Reshaping a minibinder for a Streptomyces DUF2283 protein

The target is a DUF2283 domain-containing protein from Streptomyces.

Target sequence: MSMIKPIEVDWQQETGRLHIRYEHPDGRHTRTPAHRESVPARAVLDLDEDGRLLDADIKGLTPTVVRRLAPYSCSSVTENSGPGISLDADAAWLWLHLRKGPRDRQLRGDAHVLLDFRDGLLAEVTLTLHEARGRTAEMSG

Starting binder: SKEELIAQADEAYRKLNVQYDLDETLQDILDDFYYAFRERDFEAMEEAIEEFEEEAEDMPEHAKKDVKKIKELLAILMQ

The two are predicted to dock like this:
């Protein structure tokens, strides 16, 4: 099975928008339109001290989306889960492993998520975080 | 192994941190747990998870399982 790795990760803090593009197994994009799922969700984003995203957790996925993510299912989400995409289907929880490193802060809140699938595999993720609540965020000005 | 137990504890923590819309008090407790975890301060982790359990009312069953798993793992790690 070919591995899927993120080839582009773009996080825009001002807009709360995350865009991830994944490598296709054969290294080429098809001209076939992607199948897109558009869902509300909740998200947790882990950031390092330089503001780079380490992980994205997406919860509250619909049963339809969970079924489309079935190739990424695992019974235990651990480090080294291979392609950087792990689904806990029972929890409707998608974990995107983007970068290793020490966590500095988290952002969490309601999000809108677009998942684009090509050839049955996740090709792109677009996430807009509507209302962010930071935990280690500076409390004073 | 110790590494495996630590990885299982981290997975359980992440489930708790992601699966619930925690109020600020519970989220602060989980943040304390996380920073103790980074330092491998198992006693501080135990104190935090016990505080989480005391403060959490009406926890769903899968969250109770995650808390119990963390407590069991810490008991082994602290031996």

Every structure and binding effect described here is predicted by computation rather than measured.

Would R14→K/Y34→G/R38→M strengthen the binder's grip? In the first helix, R14 forms salt bridges with the target's D46, D55 and D57 and rests on its W93 and W95. In the second, Y34 lies against target R103 and R38 grazes P102. No, the predicted grip weakens, and the starting design remains the running best. The variant has no reliable pose. Lysine may bridge the aspartates less well than arginine's broad tip, but the substitutions cannot be judged separately.

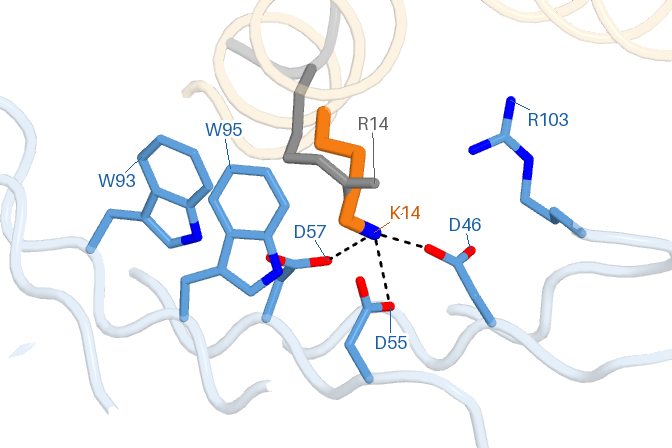
R14→K near target D46, D55, D57, W93 and W95, with the old side chain gray, the new one orange and target residues blue. The close-ups each come from a single predicted structure, whose polar contacts are dashed; the discussion ignores those that don't recur across predictions.

Is Y34→H alone harmful or helpful? The tyrosine leans on the target's R103. Harmful, the prediction suggests. The binder again finds no dependable placement, perhaps because histidine supports that contact less well in this design.

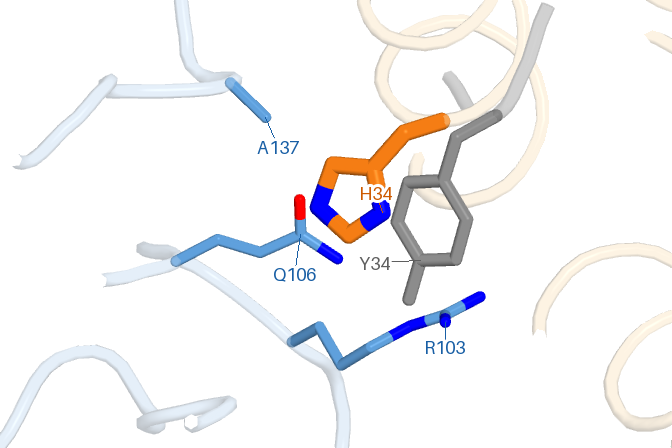
Y34→H with target R103, Q106 and A137.

Does R14→L leave binding increased, decreased or unchanged? This arginine joins the target's aspartate cluster to the neighbouring tryptophans. Predicted binding is greatly decreased, and no convincing pose emerges. Leucine could suit the rings, but it probably leaves the aspartates without the positive partner they need.

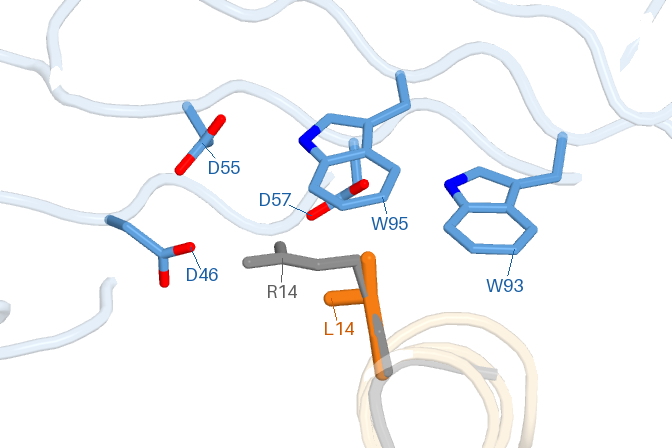
R14→L laid onto the earlier pose, with target D46, D55, D57, W93 and W95.

How might L22→Q affect recognition of the target? L22, in the loop between the binder's first two helices, has no lasting contact. Predicted recognition improves greatly, and this becomes the running best. Q22 settles against target R42 and the pose shifts: binder D10 pairs with R103, E11 reaches W95, and R14 trades its packing on W93 for packing on D55. A polar amide plausibly suits the arginine's surroundings better than leucine, though the gain may be spread across the repositioned interface.

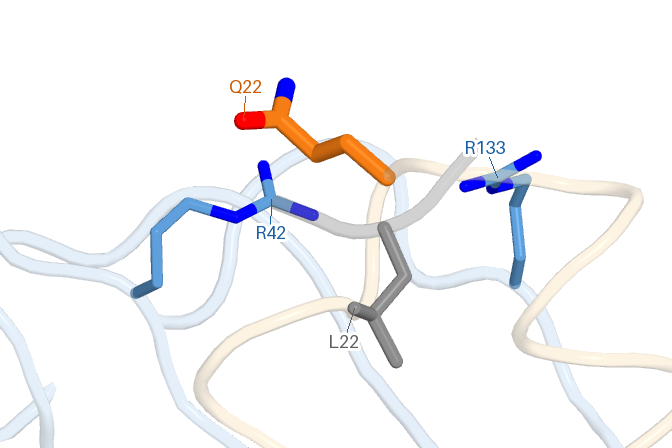
L22→Q with target R42 and R133, the old binder laid onto the new pose.

Would D10→E/E11→Y/Q22→E tighten the hold? In the first helix, D10 pairs with target R103, while E11 hydrogen-bonds to the backbone of V77 and touches V77, W93 and W95. Q22 rests on R42. No, the modelled hold loosens, so the set is dropped. E22 gains a salt bridge to R42 and Y11 stays on the tryptophans, but the V77 contacts vanish and E10 has no stable partner. No single substitution can be blamed.

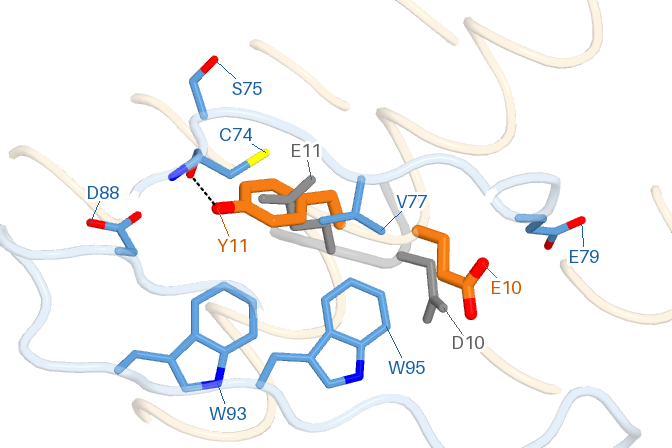
E11→Y and D10→E with target V77, E79, W93 and W95.

Does F37→Y help or harm? F37, in the second helix, only brushes the target's R103. It is predicted to harm, and F37 stays. The tyrosine makes no sustained contact, while binder D21, Y34 and Y35 lose interactions with R108, R103 and M139 respectively. In this setting, the added hydroxyl seems to have no partner to repay the disturbance.

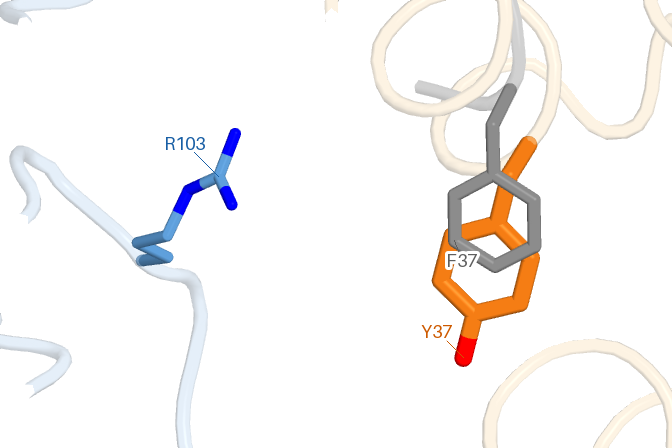
F37→Y beside target R103.

Is binding higher, lower or unchanged with Q22→E/R38→E/H62→Y? Q22 touches target R42, R38 skims R103 and A137, and H62, in the fourth helix, sits against D90 and A91. Predicted binding is much lower. E22 forms a salt bridge with R42, but E38 holds nothing and Y62 keeps only A91. Binder D10 also loses R103, so the damage could have several sources.

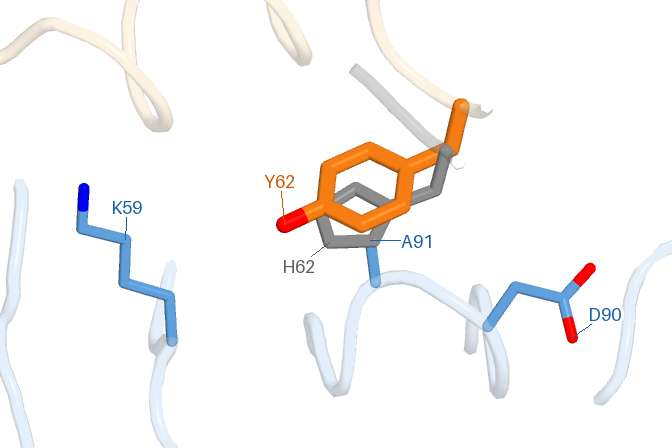
H62→Y with target K59, D90 and A91.

What does Y13→T do to recognition? Y13, in the first helix, makes only glancing contact with target R103 and Q106. Recognition suffers badly in the prediction. T13 has no regular partner, the pose moves, and binder R14 loses its salt bridge to D55. The large ring may help seat the helix, and a short, branched threonine is also less suited to helices.

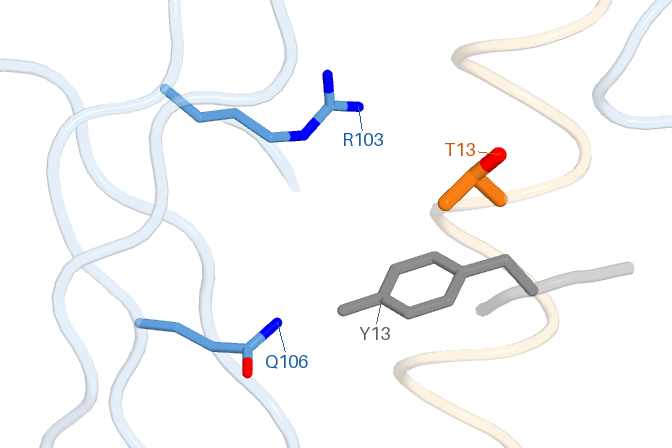
Y13→T with target R103 and Q106.

Would Q22→E on its own strengthen the grip? The glutamine lies against the target's R42. No, the computed grip is weaker, so Q22 stays. Glutamate keeps that contact and adds a salt bridge, but binder D10 loses R103 and E11 loses W93, while Y13 and V18 pick up other contacts. An attractive local charge pair apparently need not pay for rearrangements elsewhere.

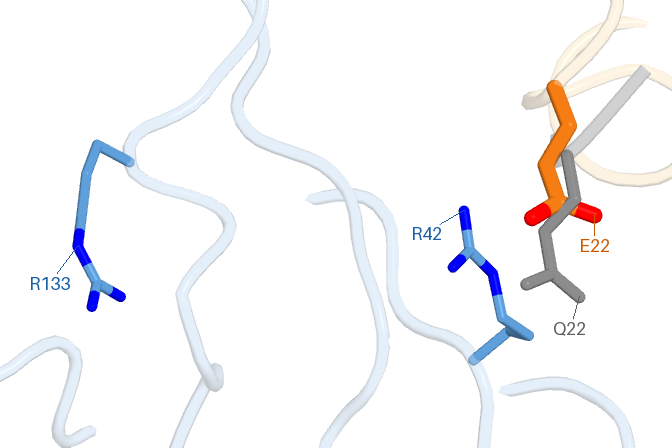
Q22→E with target R42 and R133.

Is Y34→Q harmful or helpful? Y34 now hydrogen-bonds to target R103 and lies against both R103 and A137. Neither, by the prediction, and the running best keeps its tyrosine. Q34 still rests on R103, while binder Y13 gains a hydrogen bond to Q106. A ring seems dispensable in this pose, although histidine fared worse in the starting design.

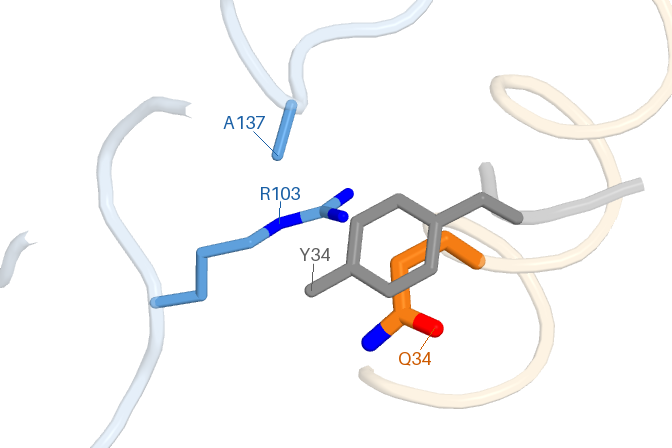
Y34→Q with target R103 and A137.

Does E24→I raise binding, lower it or leave it alone? E24, early in the second helix, forms salt bridges with the target's R133 and R135. Predicted binding falls. Isoleucine finds no steady partner, and binder D10 and Y34 lose polar links to R103. The likely cause is the removal of a negative charge facing an arginine-rich patch.

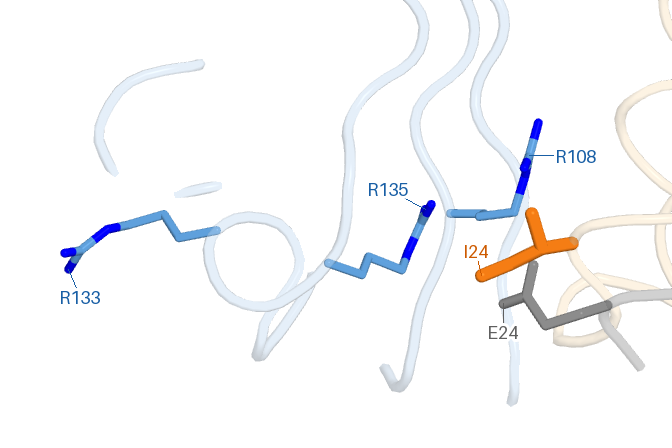
E24→I with target R108, R133 and R135.

How well is the target recognised after E11→V/N17→I/R38→D? E11 contacts target V77, W93 and W95, N17 in the same helix hydrogen-bonds to Q106, and R38 grazes R103 and A137. Predicted recognition suffers greatly. V11 only skims V77, I17 merely brushes V44, Q106 and R108, and D38 has no stable contact. Losing both the tryptophan packing and the Q106 bond could explain it, but neither is tested alone.

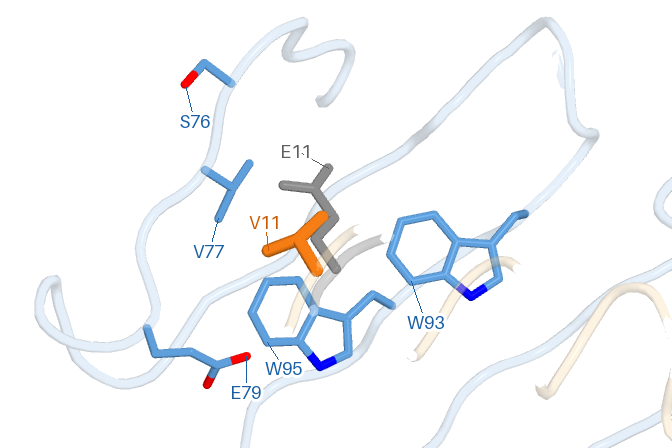
E11→V with target V77, W93 and W95.

Would E24→R give a firmer hold? The glutamate pairs with target R133 and R135. No, the expected hold is weaker. R24 makes no lasting contact, and nearby binder D28 loses its own salt bridge to R135. Together with the isoleucine result, this suggests that the patch prefers an acid here.

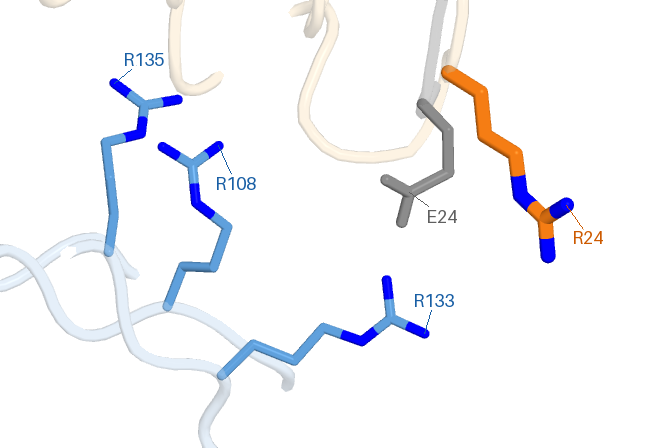
E24→R with target R108, R133 and R135.

Does K15→D hurt or help? K15, in the first helix, forms a salt bridge with target D88 and lies against D88 and W93. It is predicted to hurt severely, leaving no trustworthy pose. Aspartate probably repels D88, and it lacks the long carbon chain that lysine lays on the tryptophan.

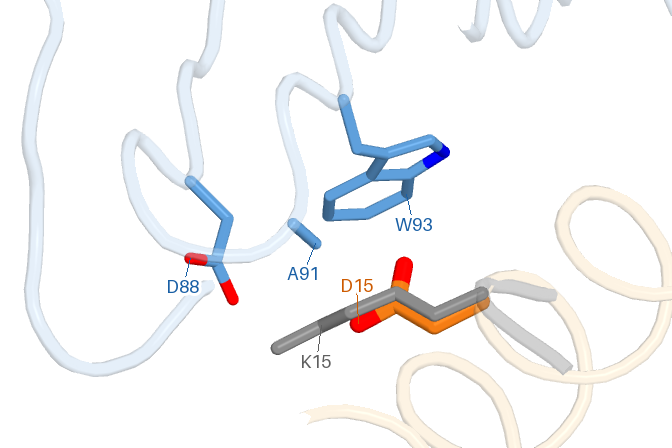
K15→D laid onto the earlier pose, with target D88, A91 and W93.

Is binding increased, decreased or unchanged by D10→N/E11→I/E55→N? D10 pairs with target R103, E11 touches V77, W93 and W95, and the binder's E55, in the third helix, has no regular contact. Predicted binding is greatly increased, and all three substitutions enter the running best. I11 rests on W93 and W95, N10 grazes E79, and N55 stays clear of the target. R103 now engages binder Y13 and D31 in place of D10 and Y34. A hydrophobic side chain on the tryptophans is a plausible benefit, but the credit belongs to the set.

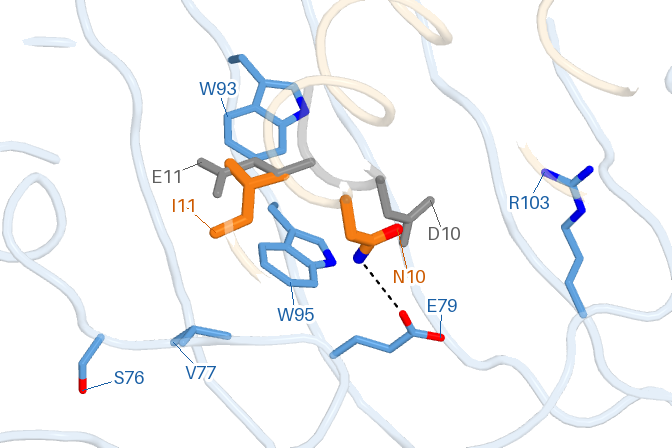
E11→I and D10→N with target E79, W93, W95 and R103.

What happens to recognition with K15→E/Q19→R/E24→G? K15 holds target D88 and W93, and Q19, in the same helix, leans on K59. E24 has no persistent contact in the current model. Predicted recognition suffers heavily, with no reliable pose, and the set is discarded. An acid at 15 may again clash with D88, though arginine beside K59 and a helix-loosening glycine could also contribute.

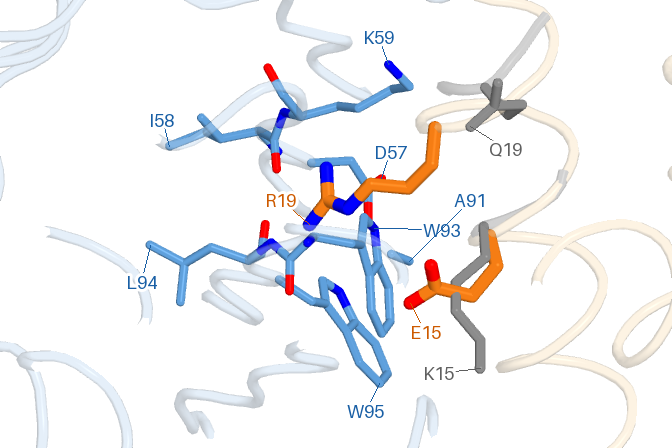
K15→E and Q19→R laid onto the earlier pose, with target D57, K59 and W93.

Would E46→K strengthen the grip? The binder's E46, in the third helix, has no steady contact with the target. No, predicted binding stays roughly where it was, and the substitution is not kept. Lysine finds no partner either, so the charge reversal is probably too far from the interface to matter.

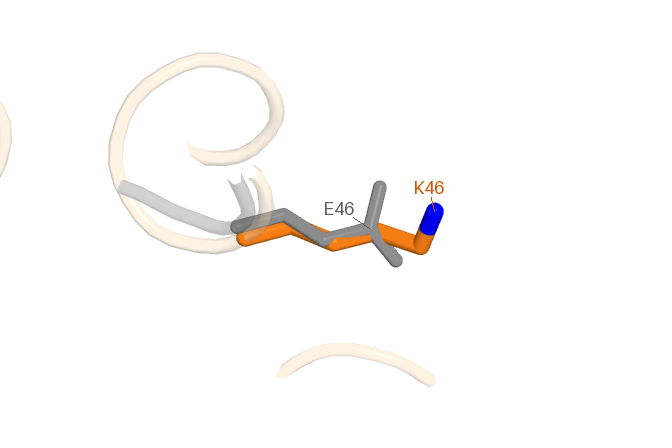
E46→K, with no target residue close enough to be drawn.

Is F37→Y harmful or helpful in the present binder? F37 now lies against the target's E79. Helpful, according to the prediction, and it joins the running best. Y37 keeps the packing and adds a hydrogen bond to E79. The same substitution did harm earlier, probably because the ring was not then positioned to offer its hydroxyl to this acid.

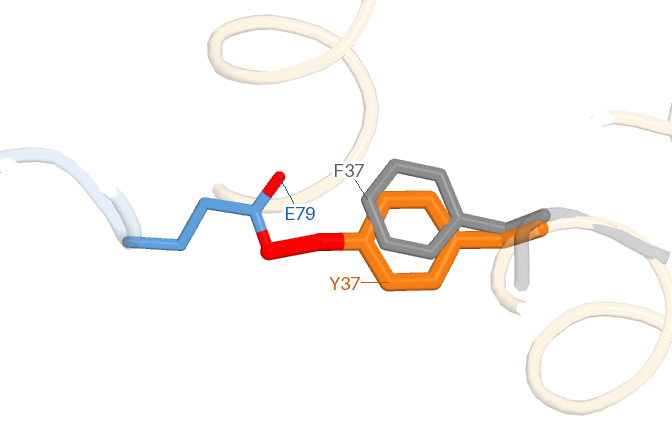
F37→Y beside target E79.

The best design overall carries D10→N/E11→I/L22→Q/F37→Y/E55→N. It is predicted to bind far better than the starting design, with a confidently modelled interface.

Final binder: SKEELIAQANIAYRKLNVQYDQDETLQDILDDFYYAYRERDFEAMEEAIEEFEENAEDMPEHAKKDVKKIKELLAILMQ

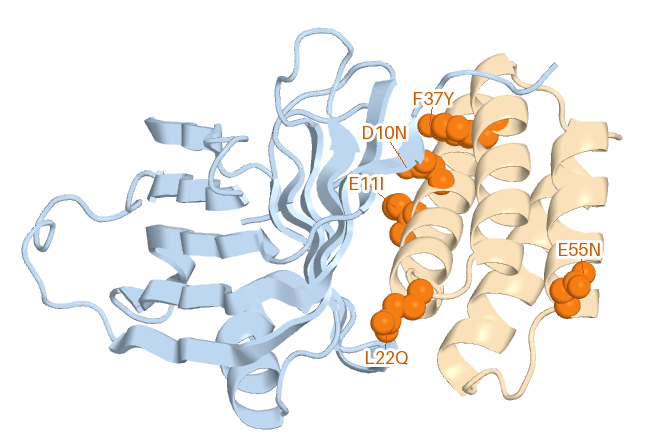
The whole final complex, with the target pale blue, the binder pale orange and side chains that differ from the start as orange spheres.

The predictions favor a first helix anchored by positive charge: binder R14 against target D46, D55 and D57, and K15 against D88. Their long side chains, together with hydrophobic I11, cover the target's W93 and W95. Bulky Y13 is preferred to threonine and hydrogen-bonds to R103. In the final model, binder N17 and Q19 add hydrogen bonds to Q106 and K59, and V18 lies against V44, D57 and K59.

In the binder's loop, the predictions favor neutral, polar Q22 beside target R42. The second helix offers acids to the target's arginines, with E24 reaching R108, R133 and R135, and D28 and D31 also pairing with R135. Position 34 can rest on R103 as tyrosine or glutamine, and tyrosine suits 37 once E79 is within reach.

They argue against leucine at binder position 14, an acid at 15, threonine at 13 and giving up the acid at 24. They also caution against trusting a new salt bridge by itself: glutamate at 22 makes one, yet predicted binding falls.